Target, subunit III of the cbb3-type cytochrome c oxidase from Sphingomonas sp. YR710: MKNKQSPSPSGFHPSREPTHLTPTIMSRKTGWSVPYCSMMLTGARKVPLERAIIIYETTGAKMGPLKDATDAEIAALCHYAHGHSG

Starting binder, a nanobody (VHH): QVQLQESGGGLVQPGGSLTLSCAASGYLDNVILMGWFRQAPGKENEGVAAIPIISGGTTYADSVKGRFTISRDNAKDTVYLRMNSLKPEDTAIYYCASADYDEDYDKLTFYWGQGTQVTVSS

This is the structural model for those sequences.
């Protein structure tokens, strides 16, 4: 059995794209069905802004309209997704 | 394509008050939210307050709740940040920002003002 030593902690390299996010991982973190998550990851289903915000909050991945947004910008939007309708 | 102009910054004593203004111009049809961010010396940019354009729910950083109020003029494309009970730790450059979301192209763009300095010092 090989001894696993990694000098690079994974927490220092935040994902900027959903390339490491699988449908199963996304389903587990969001509570949405695996097929639904798969369709968003493959591009078969559009990722609306409100869903993109939830994906960011639960997984850290920036998808859809959030691909190029900074963490500070997304934080301002989080209340938008969670029912700041008057 | 959105232009933002802040005003109202200045020097104020602890416990004092200021009101910042941010006038928006340009193509505003896709603006969904306006807000205030600040950057203190040696610190990262942080969100302070935000107001959605369509739904009226406001957002505040925990450090400013109860002291700061964001509002929007119903007839104008202007948002305000009323800051009361100011503390030295509120010293920062305050930036107005708007979020523009074009659903047709699934494109989110933030526009930023040039910033206005607020200094809280005895």
């Amino acid at each position: 059995m090989k001894n696993k030593q990694s000098p690079s902690p994974s927490g220092f390299h935040p994902s900027r794209e959903p390339t490491h996010l699988t449908p199963t991982i996304m389903s587990r973190k969001t509570g949405w069905s695996v097929p639904y998550c798969s369709m968003m990851l493959t591009g078969a289903r559009k990722v609306p802004l409100e869903r993109a915000i939830i994906i960011y909050e639960t997984t850290g991945a920036k998808m859809g309209p959030l691909k190029d947004a900074t963490d500070a910008e997304i934080a301002a939007l989080c209340h938008y997704a969670h029912g700041h309708s008057g | 394509q959105v232009q933002l102009q802040e005003s109202g910054g200045g020097l104020v004593q602890p416990g004092g008050s200021l009101t910042l203004s941010c006038a928006a111009s340009g193509y505003l049809d896709n603006v969904i939210l306006m807000g205030w961010f600040r950057q203190a010396p040696g610190k990262e940019n942080e969100g302070v307050a935000a107001i959605p354009i369509i739904s009226g729910g406001t957002t505040y950083a925990d450090s400013v709740k109860g002291r700061f109020t964001i509002s929007r003029d119903n007839a104008k494309d202007t948002v305000y940040l009323r800051m009361n009970s100011l503390k030295p730790e509120d010293t920062a450059i305050y930036y107005c920002a708007s979020a523009d979301y074009d659903e047709d192209y699934d494109k989110l763009t933030f526009y930023w003002g040039q910033g206005t300095q607020v200094t809280v010092s005895s």

The site lay along a target helix bearing A72, E73, A76, L77, H79 and Y80, with L49 and the loop residue P65 beside it. In the binder's CDR3, Y101 covered target L49 and P65, L108 met P65 and L77, and F110 lay against E73 and L77. Binder I32 (CDR1) and P52 (CDR2) shared target Y80, while binder T59 (CDR2) rested on H79. From the framework, F37 contacted target A72 and A76, and W112 met E73.

Residues are numbered sequentially along each chain, not by an antibody scheme. All structures and binding outcomes here were computed rather than measured.

## Variant 1: F110R

F110R came out behind the starting design in the prediction. The CDR3 phenylalanine had lain against target E73 and L77, and with arginine the binder could not be placed reliably. Although arginine can pair with glutamate, this spot probably needed the flat, nonpolar ring.

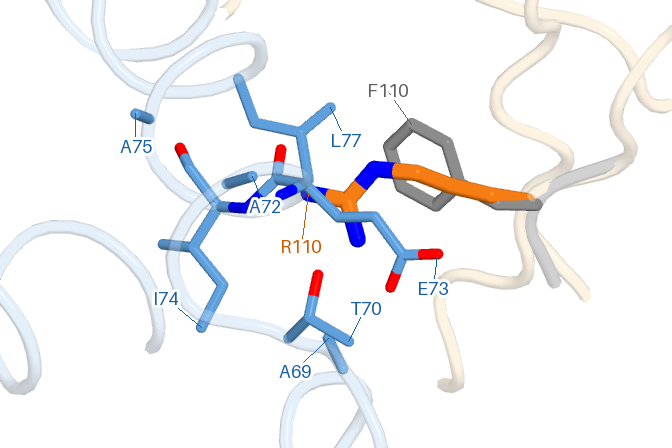
F110R laid onto the earlier pose near target E73 and L77, with the old side chain gray, the new one orange and target residues blue. These views use one predicted model apiece and draw its polar contacts as dashes; the description keeps to bonds found in a majority of the models.

## Variant 2: G57Q

G57Q left predicted affinity about the same and was not kept. Neither glycine nor glutamine made a consistent target contact from this CDR2 position, so the added amide apparently found no partner.

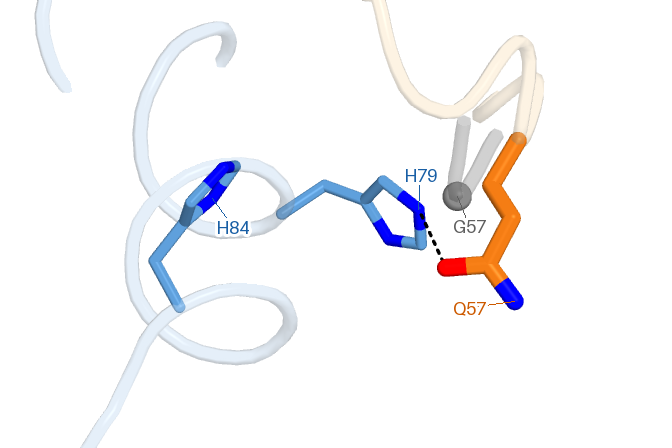
G57Q with target H79 and H84.

## Variant 3: D106N

With D106N, the modelled interaction got much stronger. The CDR3 aspartate had only grazed target V47, G64 and P65. Asparagine settled against K46 and P65 and hydrogen-bonded to the V47 backbone, plausibly because its amide can donate a hydrogen bond where a carboxylate cannot. The binder also shifted, and its S55 gained a hydrogen bond to target H84. This became the best design so far.

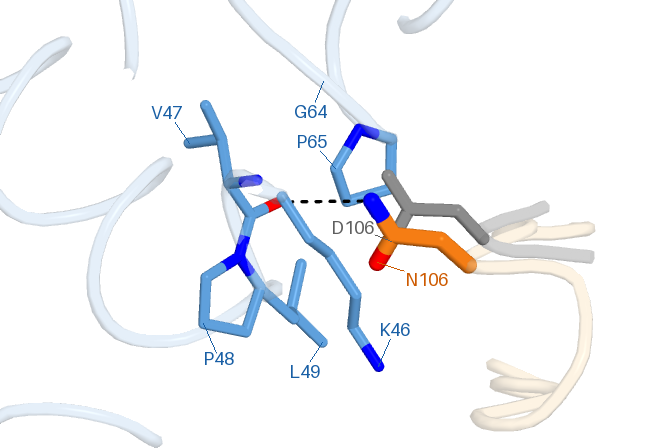
D106N with target K46, V47, G64 and P65.

## Variant 4: L33W

The predicted effect of adding L33W was negative. In CDR1, leucine had just reached target A76 and Y80, whereas tryptophan pressed against A76 and L77 and hydrogen-bonded to the A76 backbone. However, the binder moved and its S55 lost the bond to target H84. Making room for the large ring may have cost more than the new contacts returned.

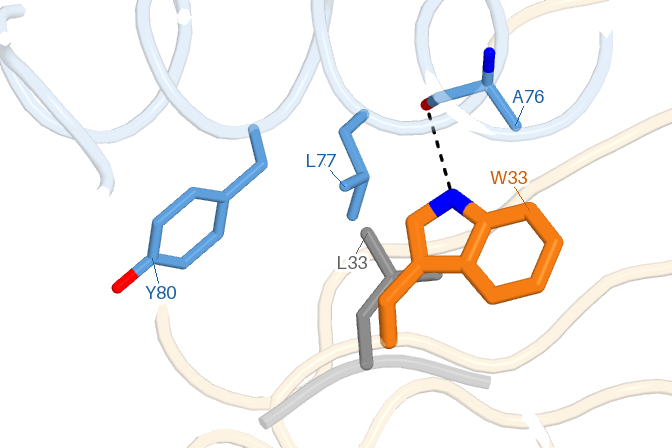
L33W with target A76, L77 and Y80.

## Variant 5: F110Y

F110Y came out level with the best design so far in the prediction and was set aside. Tyrosine stayed against target E73 and hydrogen-bonded to its backbone, but gave up L77, which binder L33 picked up. The bond from binder S55 to target H84 disappeared. Gains and losses seem to have cancelled.

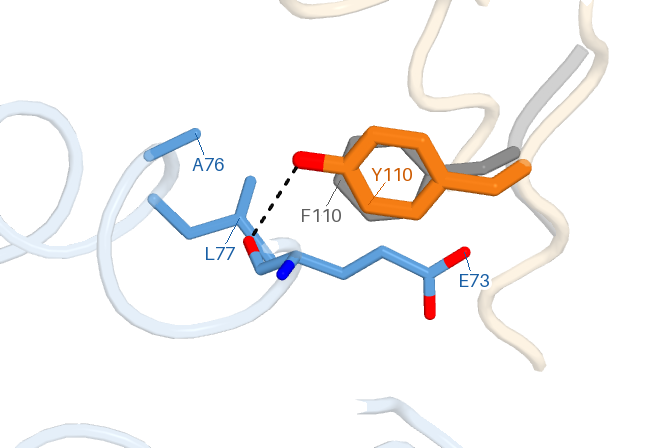
F110Y with target E73, A76 and L77.

## Variant 6: S55T/G56D/Y101T

Predicted affinity was far lower for S55T/G56D/Y101T, and no dependable binding geometry emerged. In CDR2, S55 had bonded to target H84 and G56 had skimmed G83. In CDR3, Y101 had covered target L49 and P65 and hydrogen-bonded to the L49 backbone. Threonine was probably too short to replace that tyrosine, though the three changes were not separated.

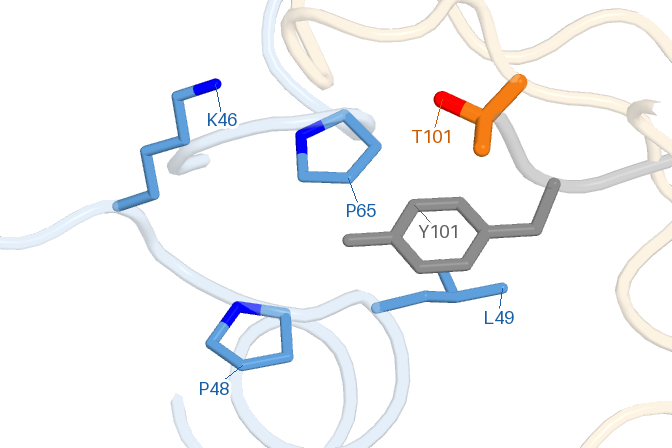
Y101T with target K46, P48, L49 and P65.

## Variant 7: S55D

S55D made little difference to the modelled interaction and was not adopted. The serine's hydrogen bond to target H84 gave way to a glancing contact from aspartate, suggesting that this CDR2 bond contributed little.

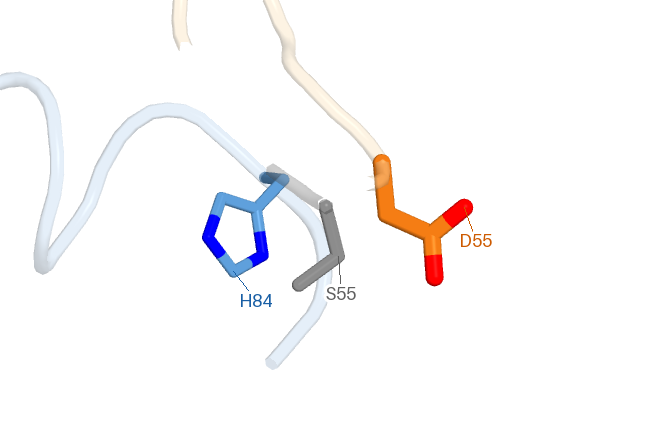
S55D with target H84.

## Variant 8: G57I

For G57I, the predicted effect was neutral, and the best design so far stood. Glycine had brushed target G83, and isoleucine reached H79 as well, but only lightly. Binder S55 traded its bond to target H84 for contact with G83. The extra nonpolar surface appears to have gone largely unused.

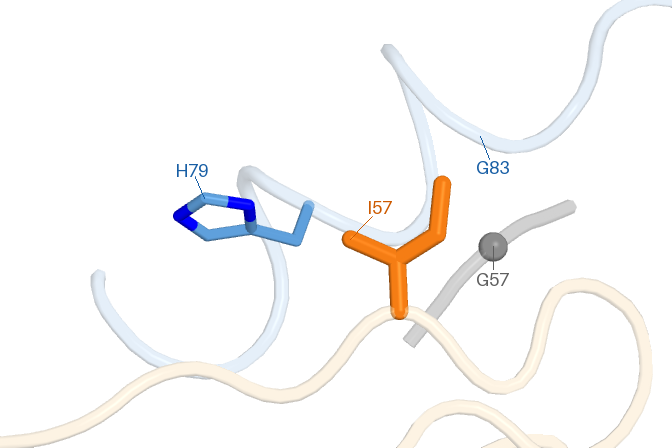
G57I with target H79 and G83.

## Variant 9: P52L/G57I/F110Y

P52L/G57I/F110Y fell far behind in the prediction. Binder P52 had rested on target Y80, G57 near G83, and F110 against E73 and L77. The variant's placement was too uncertain for contacts to explain the drop. Since G57I and F110Y were each neutral alone, either P52L or the combination could have been responsible.

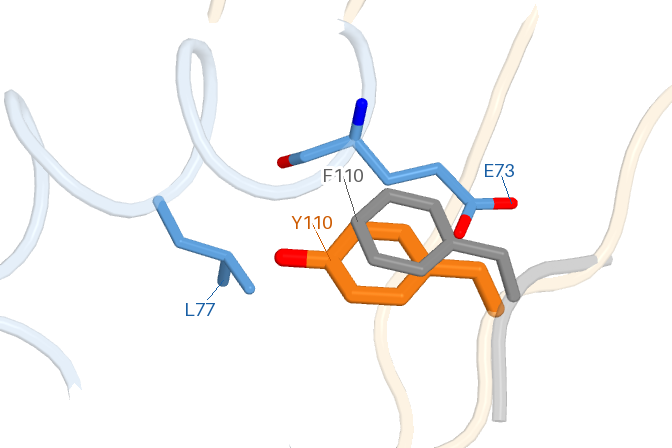
F110Y laid onto the earlier pose, with target E73 and L77.

## Variant 10: A99S

A99S weakened the modelled interaction. Both side chains made only marginal contact with target L77 from CDR3, but the binder shifted, losing hydrogen bonds from its S55 to target H84 and from its E103 backbone to target K46. A hydroxyl may have been unwelcome beside the leucine, or may have disturbed the loop.

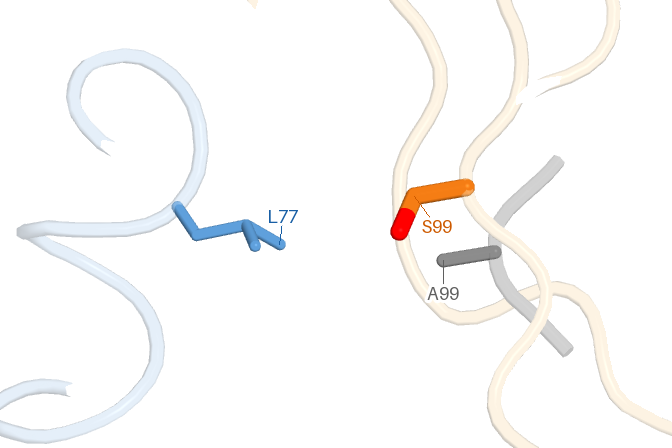
A99S with target L77.

## Variant 11: L33W/A99F/L108Y

L33W/A99F/L108Y had a strongly negative predicted effect and yielded no reliable complex. Binder L108 had nestled among target L49, P65 and L77, while binder L33 and A99 had lightly touched the helix. Three larger aromatic residues may have overcrowded this area, though only L33W had been tested alone.

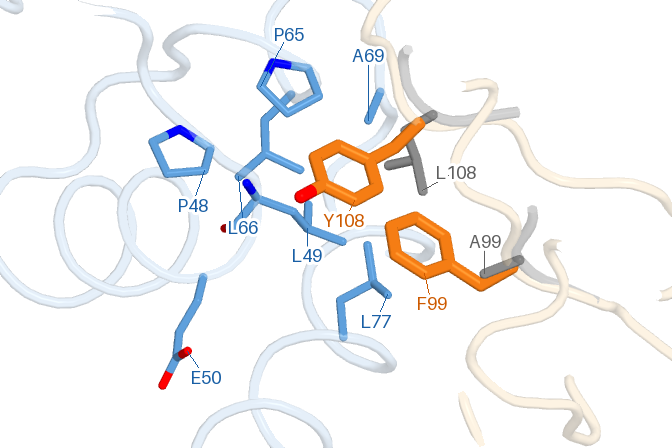
L108Y and A99F laid onto the earlier pose, with target L49, P65 and L77.

## Variant 12: P52L/S55D/G57I

Predicted affinity was higher with P52L/S55D/G57I, which joined D106N in the best design so far. In CDR2, L52 kept target Y80 and added H79, I57 now sat firmly against H79 and G83, and D55 grazed G83 and H84 without the serine's hydrogen bond. Binder I32 and L33 both gained contact with target L77.

The two aliphatic side chains plausibly worked together around target H79, but no single change can take the credit. The same pair had accompanied F110Y in variant 9, so its effect seems to have depended on the other changes present.

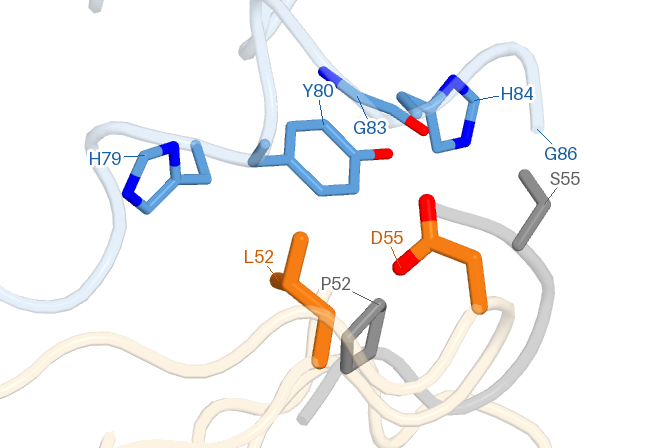
P52L and S55D with target H79, Y80, G83 and H84.

## Variant 13: I54L/L108I/F110L

I54L/L108I/F110L came out far behind the updated design in the prediction, with no trustworthy placement. Binder I54 in CDR2 had scarcely reached target H84, whereas L108 and F110 together had covered target L49, P65, E73 and L77. All three replacements stayed hydrophobic, which suggests that side-chain shape mattered too.

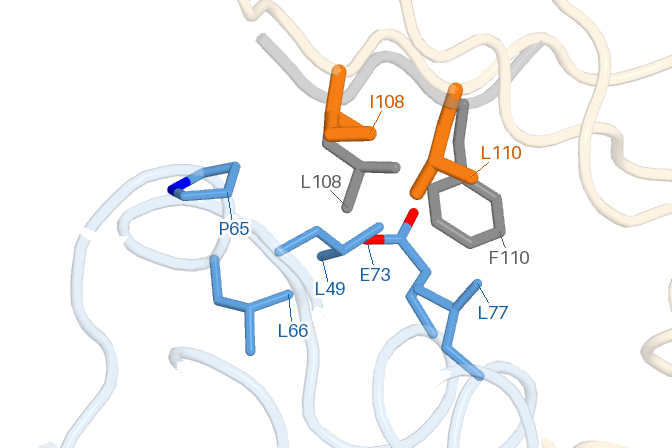
L108I and F110L laid onto the earlier pose, with target L49, P65, E73 and L77.

## Variant 14: I57F/Y101I/F110K

With I57F/Y101I/F110K, the modelled interaction got much weaker. Binder K110 formed a salt bridge with target E73 and a hydrogen bond to the D68 backbone, but left L77. Binder I101 retained only a faint contact with target L49, and F57 met target A76 and H79 instead of H79 and G83. The binder shifted, its F37 losing target A72 and E73 as its A50 gained them. The new polar contacts apparently could not make up for the lost aromatic packing.

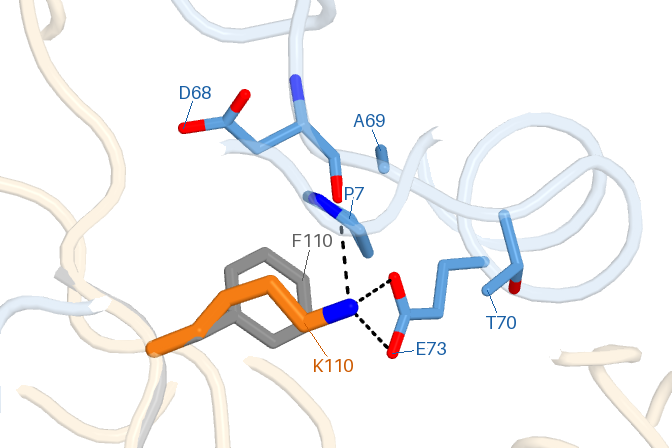
F110K with target D68 and E73, the old binder laid onto the new pose.

## Variant 15: I32V/L52F/F110D

I32V/L52F/F110D lowered predicted affinity sharply and left the binding geometry unresolved. Binder I32 had contacted target L77 and Y80, L52 had met H79 and Y80, and F110 had covered E73 and L77. Aspartate at 110 would remove the ring and put a negative charge near target E73, a likely penalty, although the other changes may have contributed.

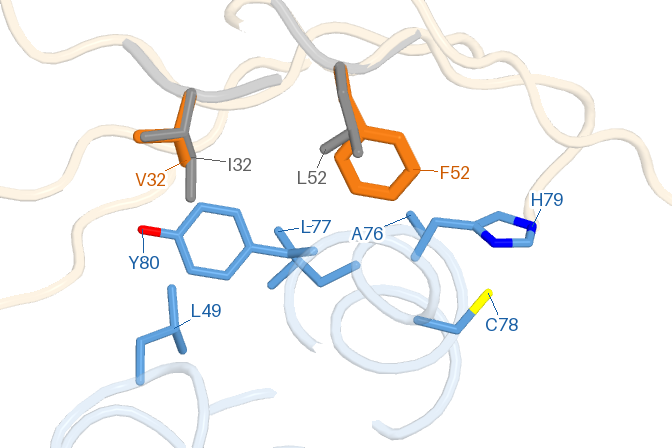
L52F and I32V laid onto the earlier pose, with target L77, H79 and Y80.

## Variant 16: Y101V

The predicted effect of Y101V alone was large and negative. Tyrosine had spanned target L49 and P65 and hydrogen-bonded to the L49 backbone, while valine hardly reached L49. Binder L108 also lost target L49, and binder L33 lost A76. The tyrosine's length and hydroxyl therefore appear to have supported both its own contacts and the surrounding fit.

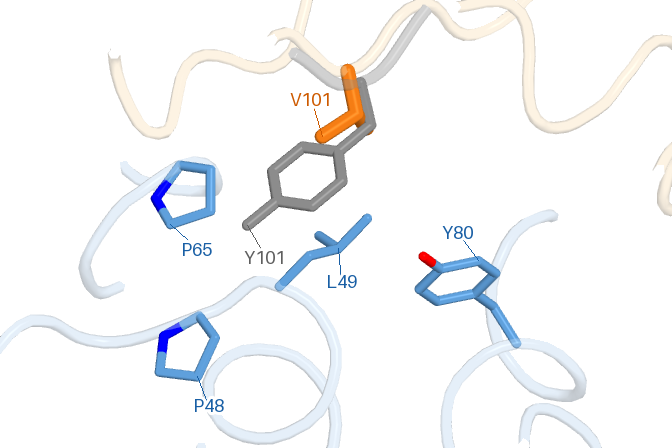
Y101V with target P48, L49, P65 and Y80.

## Variant 17: L33I/L52I/F110P

L33I/L52I/F110P finished far behind in the prediction and could not be positioned with confidence. All three original residues had lain on the target helix, L33 at A76 and L77, L52 at H79 and Y80, and F110 at E73 and L77. Proline removes the aromatic surface and constrains the backbone, and isoleucine branches closer to the backbone than leucine. Either could have spoiled the fit.

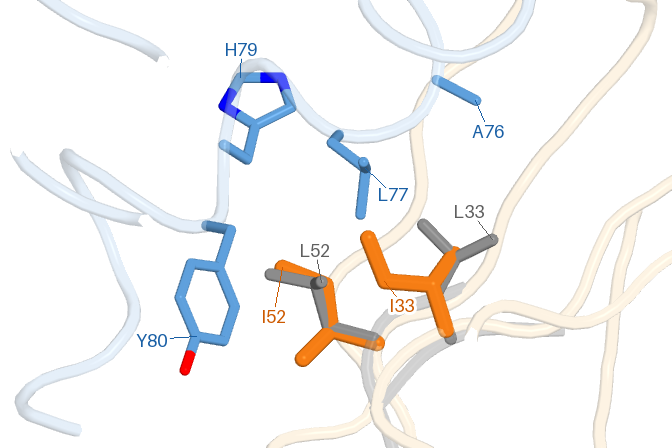
L33I and L52I laid onto the earlier pose, with target A76, L77, H79 and Y80.

## Variant 18: D55R

D55R gave lower predicted affinity. Aspartate had sat loosely by target G83 and H84. Arginine instead contacted target D68, A69 and E73, forming a hydrogen bond to the D68 backbone and a salt bridge with E73. The binder moved, and its T59 lost target H79. The positive charge may have drawn CDR2 toward the acidic patch at the expense of its earlier fit.

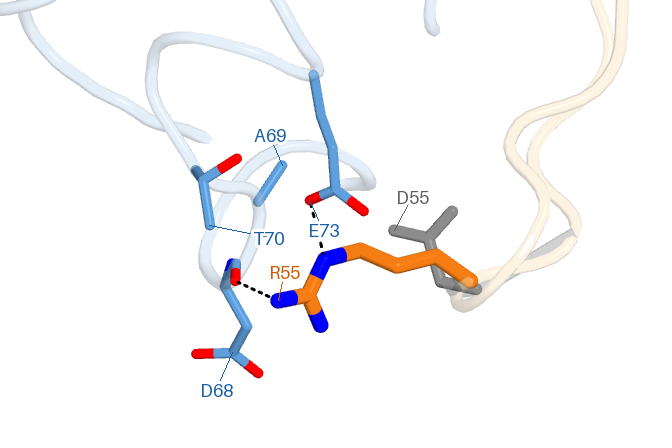
D55R with target D68, A69 and E73, the old binder laid onto the new pose.

## The resulting design

The best design overall was variant 12, carrying P52L/S55D/G57I/D106N: QVQLQESGGGLVQPGGSLTLSCAASGYLDNVILMGWFRQAPGKENEGVAAILIIDGITTYADSVKGRFTISRDNAKDTVYLRMNSLKPEDTAIYYCASADYDEDYNKLTFYWGQGTQVTVSS

Its predicted affinity was far higher than that of the starting design, with moderate confidence in the modelled interface.

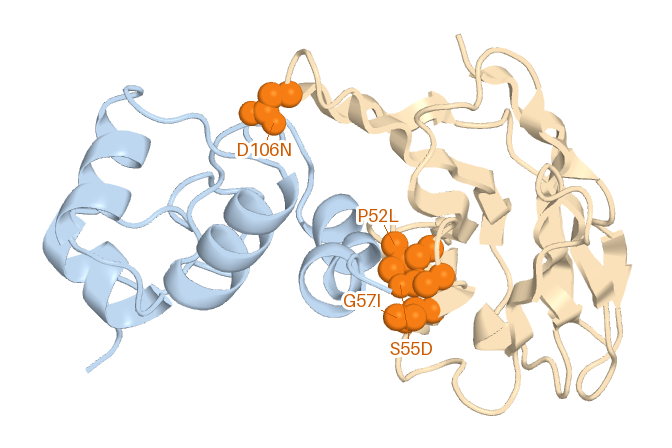
The whole final complex, with the target pale blue, the binder pale orange and the side chains that differ from the start as orange spheres.

## What this target wants from a binder

The predictions favored a CDR3 that covered the nonpolar patch of target L49, P65 and L77 and hydrogen-bonded to the nearby backbone. Single changes gave the clearest support for tyrosine at binder 101, asparagine rather than aspartate at 106, and an aromatic ring at 110, where phenylalanine and tyrosine were comparable. Alanine was preferred to serine at 99. Leucine at 108 contacted the whole patch, though it was only replaced alongside other changes.

Along the helix, the predictions favored aliphatic side chains, with binder I32 and L33 around target L77, and binder L52 and I57 around target H79. The latter pair helped as part of a set with D55. Binder T59, F37 and W112 completed the contact with the helix.

The predictions argued against shortening binder 101, placing tryptophan at 33 or arginine at 55, and replacing the ring at 110 with a charge. Variants that gained a salt bridge to target E73 while losing established packing came out behind in the prediction.